User: How can a nanobody grip a mostly helical surface where lysines and acidic residues lie close to aromatic rings? The target is phosphoribosyl-ATP pyrophosphatase from Sinorhizobium medicae.

Target: MTEFTLSDLEKIVATRARAAPEESWTAKLVAAGQKKAAKKLGEEAVETVIAAIGDDRKNLVDESADLLYHLMVVLNIAAIPLQDVMSELARRTSQSGLQEKANRQNP

Starting nanobody: QVQLVESGGGLVQSGDSLRLSCTASGRTFDILLTGWYRQAPGKRRELVADISRLGSTDYADSVKGRFTISRDNTKDTVYLQMNSLKPEDTAVYYCNAVLKLGWEFYWGKGTQVTVSS

Co-folded model of the target and the binder:
Amino acid sequence: MTEFTLSDLEKIVATRARAAPEESWTAKLVAAGQKKAAKKLGEEAVETVIAAIGDDRKNLVDESADLLYHLMVVLNIAAIPLQDVMSELARRTSQSGLQEKANRQNP
Amino acid sequence: QVQLVESGGGLVQSGDSLRLSCTASGRTFDILLTGWYRQAPGKRRELVADISRLGSTDYADSVKGRFTISRDNTKDTVYLQMNSLKPEDTAVYYCNAVLKLGWEFYWGKGTQVTVSS
């Protein structure tokens, strides 16, 4: 099975952003600008919260997918590569890993 | 799949009003955004107005203050109230829906609006 990654999604967003705005949701958001794209991201975040609170596992997966997609659109408009976000996450989780390792050596 | 059926178009005089309706069927729970586009002869299809699942609306500058988009979730229907119509509003009006999972556009067949001077 080929795994689908956030890097794959970034490429899809970049490709769709170049389409005609009347033919592509992504291109429509890009043409509308960052304020409107960010508003849509916020709406999807609200939908994700509602799904989480309602303990609706399938809907939470669906809303999380929409949230990630719209985040990638916002990053695309800002010309921020996904790699910058992943590098920051890696930095933060490396610090947590070192703390966890130190704790395990404490009998 | 989503199917979109428009109604309410016609021939009217400058200054008149019309109300367009777009009724959706099929996977309507998956609709992220519904809206109206229009295409005049020789022009590209352009956004008129749209409305999100949470009720947020957006309008083209050329129709702000004259057109109002609204939704009735009990009927899966979106309305475009068009007031103070001008000859420049003459176009085929298309209902459009964007579905969450595919993020691709679905279109109705269109309804003609003609505004005579």

Reply: Burying a charge costs it its water, so a binder has to balance nonpolar contact with suitable polar partners. All structures and binding outcomes here are computed, not measured. Numbering is sequential along each chain, without an antibody scheme.

The starting nanobody is our reference until a variant outdoes it. Its Leu32, Leu33, Val98, Trp103 and Phe105 surround target Trp25, while its Asp50, Asp58 and Lys100 pair with target Lys28, Lys36 and Glu63, respectively.

User: What does Arg53→Lys + Gly102→Ser do to the nanobody?

Reply: Predicted binding is essentially unchanged, so the reference stays. In CDR2, lysine keeps arginine's charge and its glancing contact with target Glu47. In CDR3, Ser102 only grazes target Arg16, where glycine had no lasting partner.

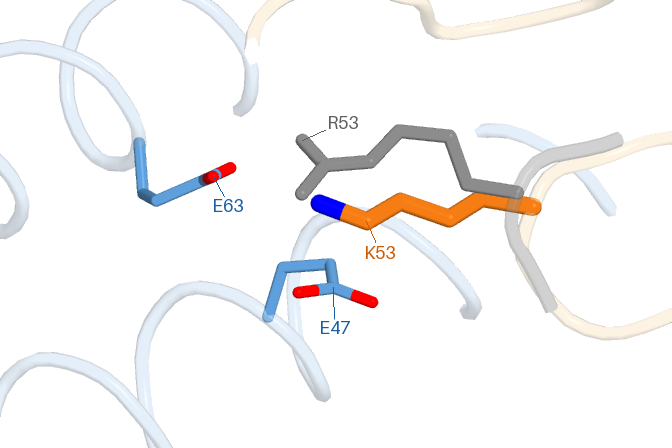
Arg53→Lys near target Glu47 and Glu63, with the old side chain gray, the new one orange and target residues blue. In every panel, a dashed line is a polar contact in that particular model; the text goes by what most predictions agree on, which may be fewer bonds.

User: And Ser52→Gln + Lys100→Phe?

Reply: This pair is predicted to impair binding and is dropped. Ser52 hydrogen-bonded to target Glu43, and Lys100 formed a salt bridge with Glu63. The variant cannot be placed reliably, but glutamine may be too long, and phenylalanine cannot complement an acid.

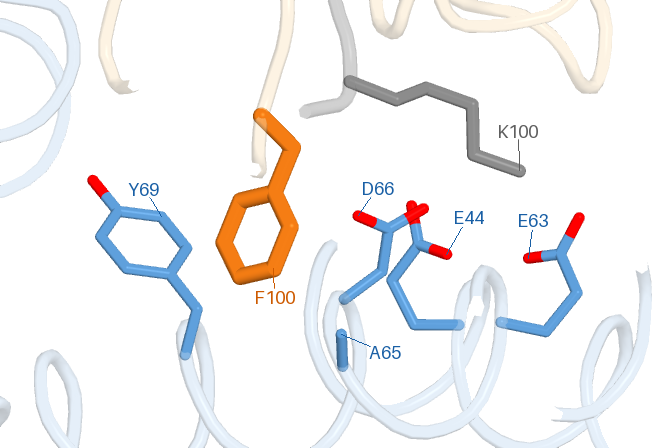
Lys100→Phe with target Glu63, Asp66 and Tyr69.

User: What about Leu32→Met + Leu33→Glu in CDR1?

Reply: The variant is a better predicted binder and becomes the reference. Both positions still touch target Trp25, while Met32 also reaches His70 and Glu33 forms salt bridges with Lys28 and Lys40. Pairing with these lysines plausibly outweighs losing the hydrogen bond from binder Tyr37 to Lys28, though methionine may contribute too.

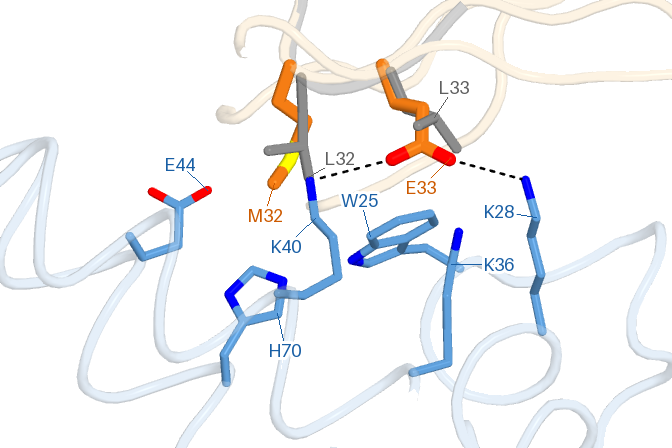
Leu32→Met + Leu33→Glu with target Trp25, Lys28, Lys40 and His70.

User: How does Glu33→Tyr + Trp103→Ile fare?

Reply: It is expected to hurt badly and is discarded. Tyrosine removes the charge facing target Lys28 and Lys40, and isoleucine replaces a broad ring that, in this reference, rests against target Leu9 and Tyr69. No dependable pose emerges to separate the effects.

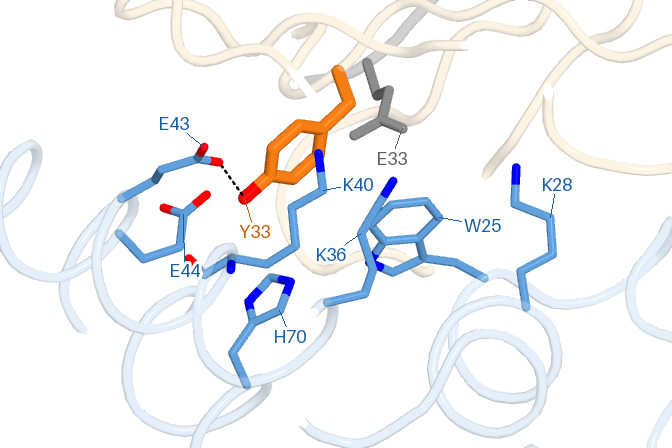
Glu33→Tyr with target Trp25, Lys28 and Lys40.

User: Ser52→His + Trp103→Asn?

Reply: This is a far poorer predicted binder, again with no trustworthy placement, and the reference holds. Histidine may crowd the spot where serine bonded to target Glu43, while small, polar asparagine seems ill suited to Leu9 and Tyr69.

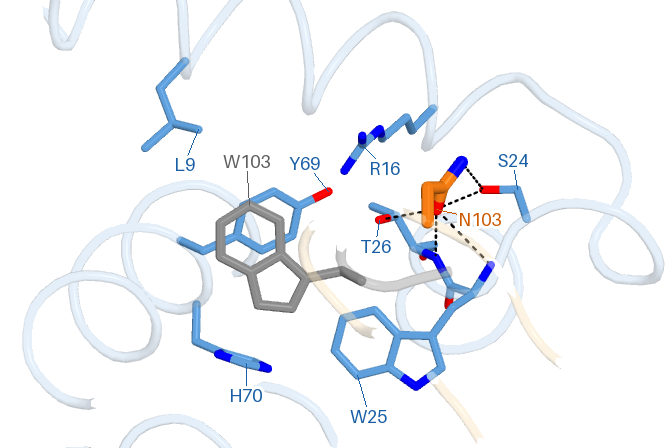
Trp103→Asn with target Leu9, Trp25 and Tyr69.

User: What happens with Leu54→Pro + Ser56→Gly in CDR2?

Reply: These substitutions are predicted to impair binding and are not kept. Proline still lies against target Glu43, but glycine loses serine's hydrogen bond to Lys39, which the backbone of binder Thr57 now engages. The missing hydroxyl or altered loop flexibility could be responsible.

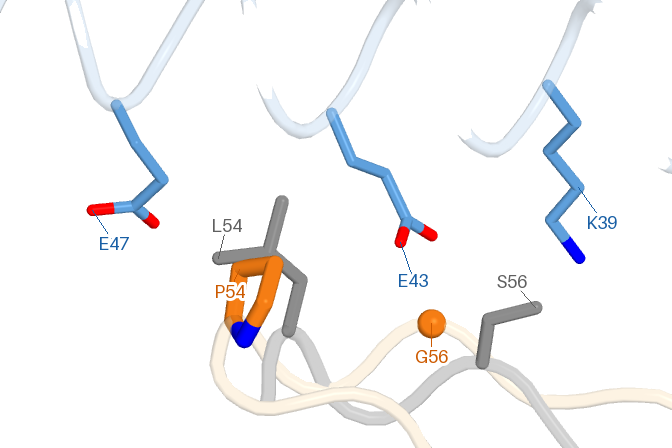
Leu54→Pro + Ser56→Gly with target Lys39, Glu43 and Glu47.

User: And Asp30→Asn + Trp103→Met?

Reply: Predicted binding stays about level, as does the reference. Position 30 has no stable partner either way. Met103 trades target Leu9 and Tyr69 for Arg16, while binder Leu54 gains contact with Val46 and Ser56 bonds to Glu43. Those gains may compensate, so tryptophan is not indispensable here.

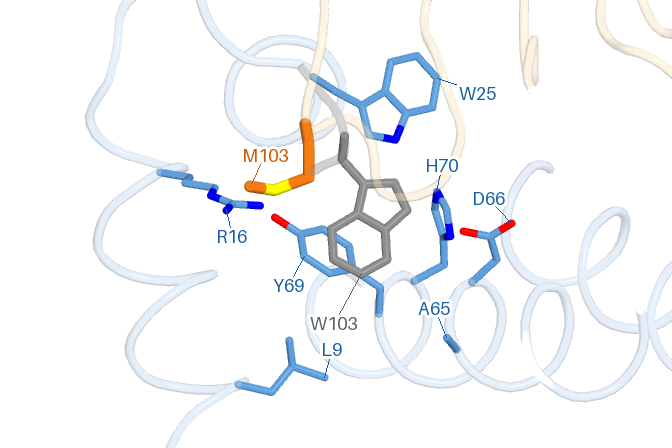
Trp103→Met with target Leu9, Arg16 and Tyr69.

User: What of Leu54→Lys + Trp103→Leu?

Reply: Together they are predicted to impair binding severely and are rejected. Leu54 lay against target Glu43, and Trp103 against Leu9 and Tyr69, but their replacements cannot be located with confidence. Branched leucine may adapt less readily than methionine, or lysine may be at fault despite the nearby acid.

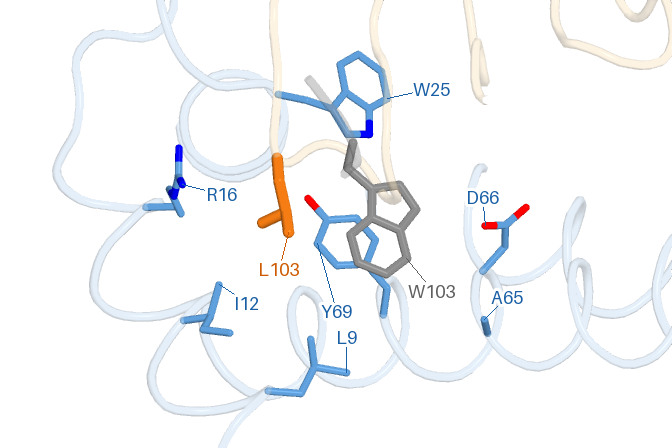
Trp103→Leu with target Leu9, Trp25 and Tyr69.

User: How about Glu33→Asp + Phe105→Asn?

Reply: The result is a poorer predicted binder, so both original residues stay. The shorter Asp33 keeps target Lys40 but loses Lys28 and Trp25, and sits near the like-charged Glu43. Asn105 merely skims Glu22 through Trp25 and Lys28, which phenylalanine covered. Both positions probably lose useful reach.

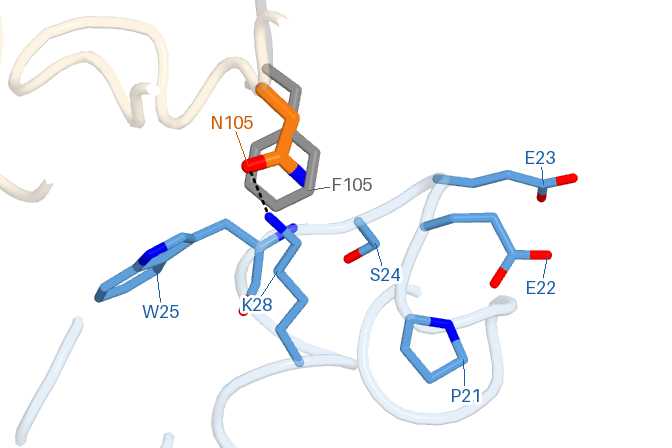
Phe105→Asn with target Glu22, Glu23, Ser24, Trp25 and Lys28.

User: Asp58→Phe + Glu104→Gln?

Reply: This is expected to help, and the variant becomes the reference. In CDR2, Phe58 gives up a salt bridge with target Lys36 to lie against that residue and Ala32. A lysine's hydrocarbon stem can make a good seat for a ring. Gln104, like the glutamate before it, has no persistent contact, although removing a charge could matter too.

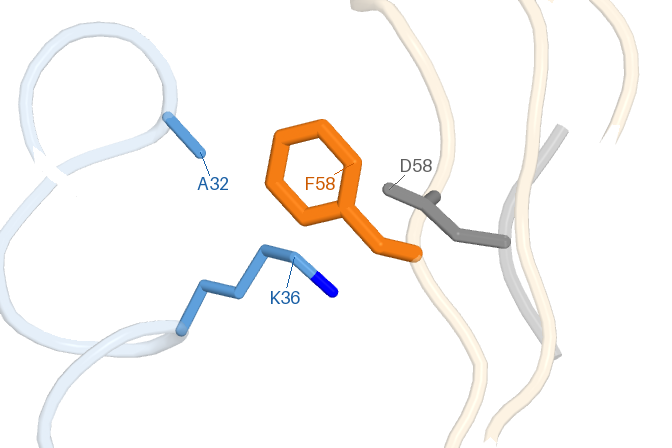
Asp58→Phe with target Ala32 and Lys36.

User: What does Leu101→Arg + Gly102→Leu do in CDR3?

Reply: It is predicted to improve binding greatly, and both substitutions carry forward. Leu101 had no lasting contact in the reference, whereas arginine hydrogen-bonds to target Asn59 and forms salt bridges with Asp62, Glu63 and Asp66, as binder Lys100 loses Glu63. Arginine's broad charged group likely suits this acidic cluster. Position 102 still has no regular partner but might shape the loop.

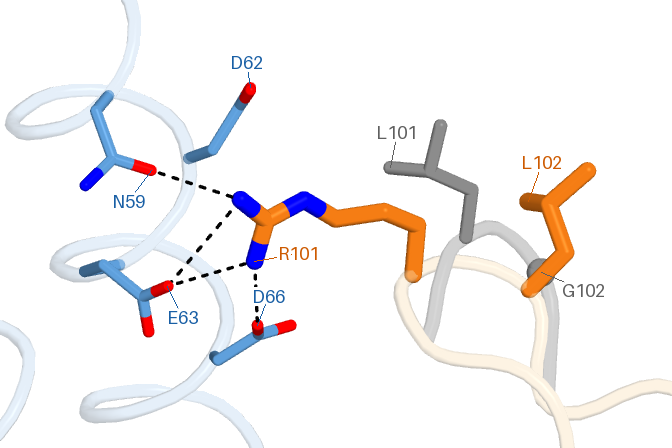
Leu101→Arg + Gly102→Leu with target Asn59, Asp62, Glu63 and Asp66.

User: And Phe29→Ser + Asp30→Ser?

Reply: They are expected neither to help nor to hurt, and are not adopted. Neither CDR1 position holds the target before or after, and binder Phe105 slips from Lys28 at no evident cost.

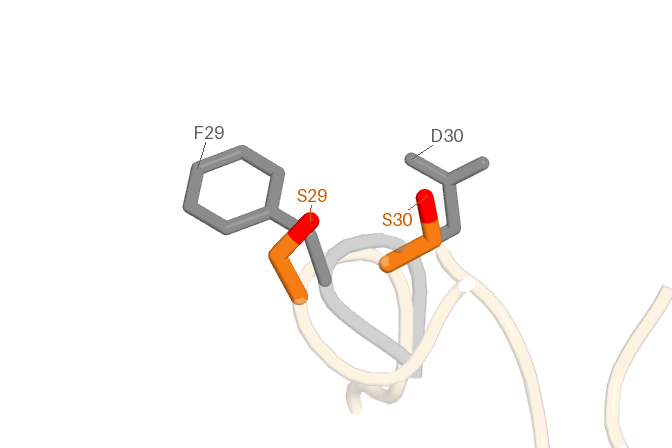
Phe29→Ser + Asp30→Ser, with no target residue close enough to draw.

User: How does Arg101→Thr + Trp103→Phe compare?

Reply: It is a poorer predicted binder and is set aside. Phe103 preserves tryptophan's current contacts with target Trp25, Tyr69 and His70, but Thr101 loses all of arginine's. That loss is the likelier cause, even though binder Lys100 steps in at Glu63 and Asp66.

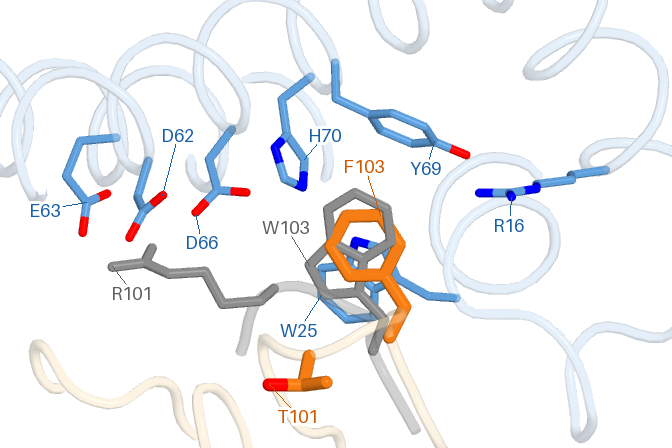
Arg101→Thr + Trp103→Phe with target Trp25, Asp62, Glu63, Asp66, Tyr69 and His70.

User: Asp30→Ser + Thr34→Ile?

Reply: No real change in binding is predicted, and the reference stands. Old and new side chains alike stay out of sustained contact with the target.

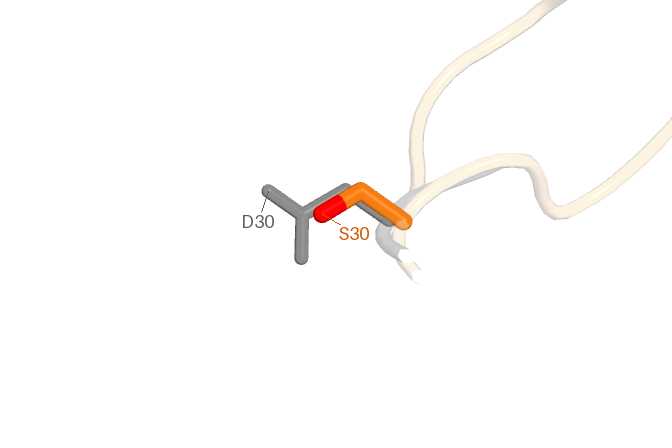
Asp30→Ser, with no target residue within drawing range.

User: What about Phe29→Ser + Thr34→Ile?

Reply: This variant is an equivalent predicted binder and is not taken up. Again, neither position engages the target, which probably explains the tolerance.

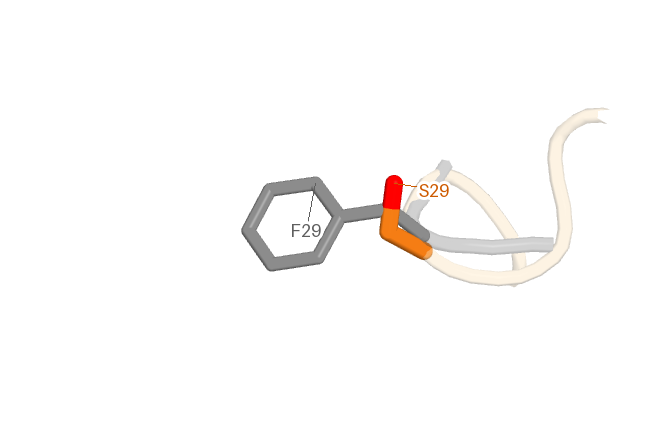
Phe29→Ser, with no target residue near enough to show.

User: And Ser52→Thr + Phe58→Tyr?

Reply: These are expected to hurt considerably, so the reference remains. Thr52 keeps the hydrogen bond to target Glu43 and presses against that residue, while Tyr58 keeps Lys36 but loses Ala32. Farther off, binder Arg101 loses Glu63 and Asp66, and Trp103 loses His70. The added methyl or hydroxyl may shift the whole nanobody.

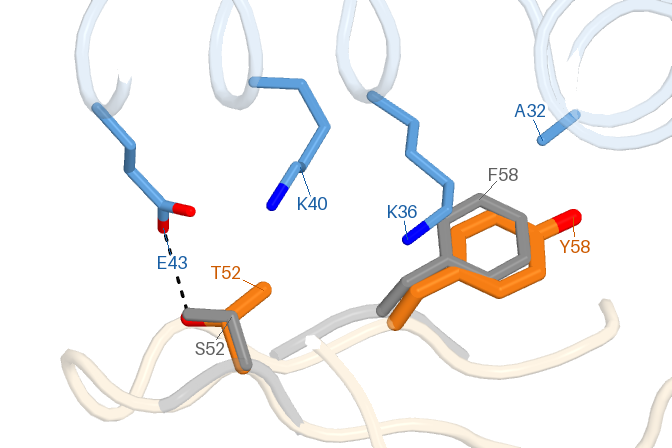
Ser52→Thr + Phe58→Tyr with target Ala32, Lys36, Lys40 and Glu43.

User: Which design comes out best?

Reply: The one carrying Leu32→Met + Leu33→Glu + Asp58→Phe + Leu101→Arg + Gly102→Leu + Glu104→Gln. It is a far better predicted binder than the start, with a confidently modelled interface.

Final nanobody: QVQLVESGGGLVQSGDSLRLSCTASGRTFDIMETGWYRQAPGKRRELVADISRLGSTFYADSVKGRFTISRDNTKDTVYLQMNSLKPEDTAVYYCNAVLKRLWQFYWGKGTQVTVSS

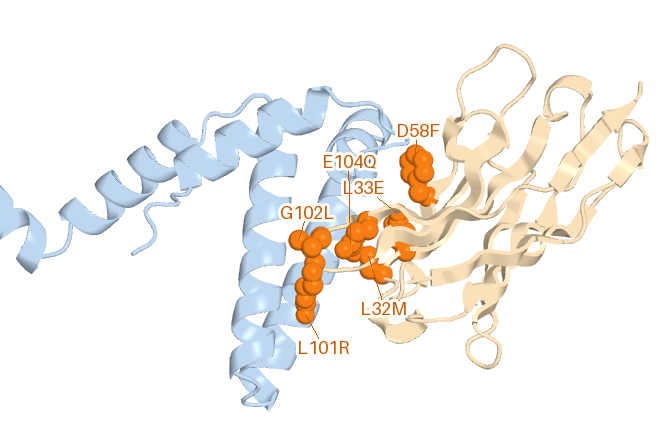
The whole final complex, with the target pale blue, the binder pale orange and side chains that differ from the start as orange spheres.

User: So what does this target want from a binder?

Reply: The predictions favor nonpolar cover for target Trp25, flanked by matched charges. Binder Met32, Val98, Trp103 and Phe105 supply the cover, with Trp103 extending to Tyr69 and His70. Binder Glu33 and Asp50 pair with target Lys28 and Lys36 in the final model, and Arg101 meets the acids Asp62, Glu63 and Asp66. In CDR2, the favored residues are a small hydrogen-bonding serine at 52 and leucine at 54, both against target Glu43, and phenylalanine at 58 over Ala32 and Lys36. Framework residues Tyr37, Arg44 and Trp107 also contact target Glu22.

Substitutions came in pairs, so individual roles are inferred. With that caveat, the predictions argue against enlarging Ser52, shortening or neutralizing Glu33, removing Arg101, adding a hydroxyl to Phe58, or placing small polar or branched aliphatic residues at 103 and asparagine at 105. Binder positions 29, 30 and 34 tolerate the changes tried but offer no predicted gain.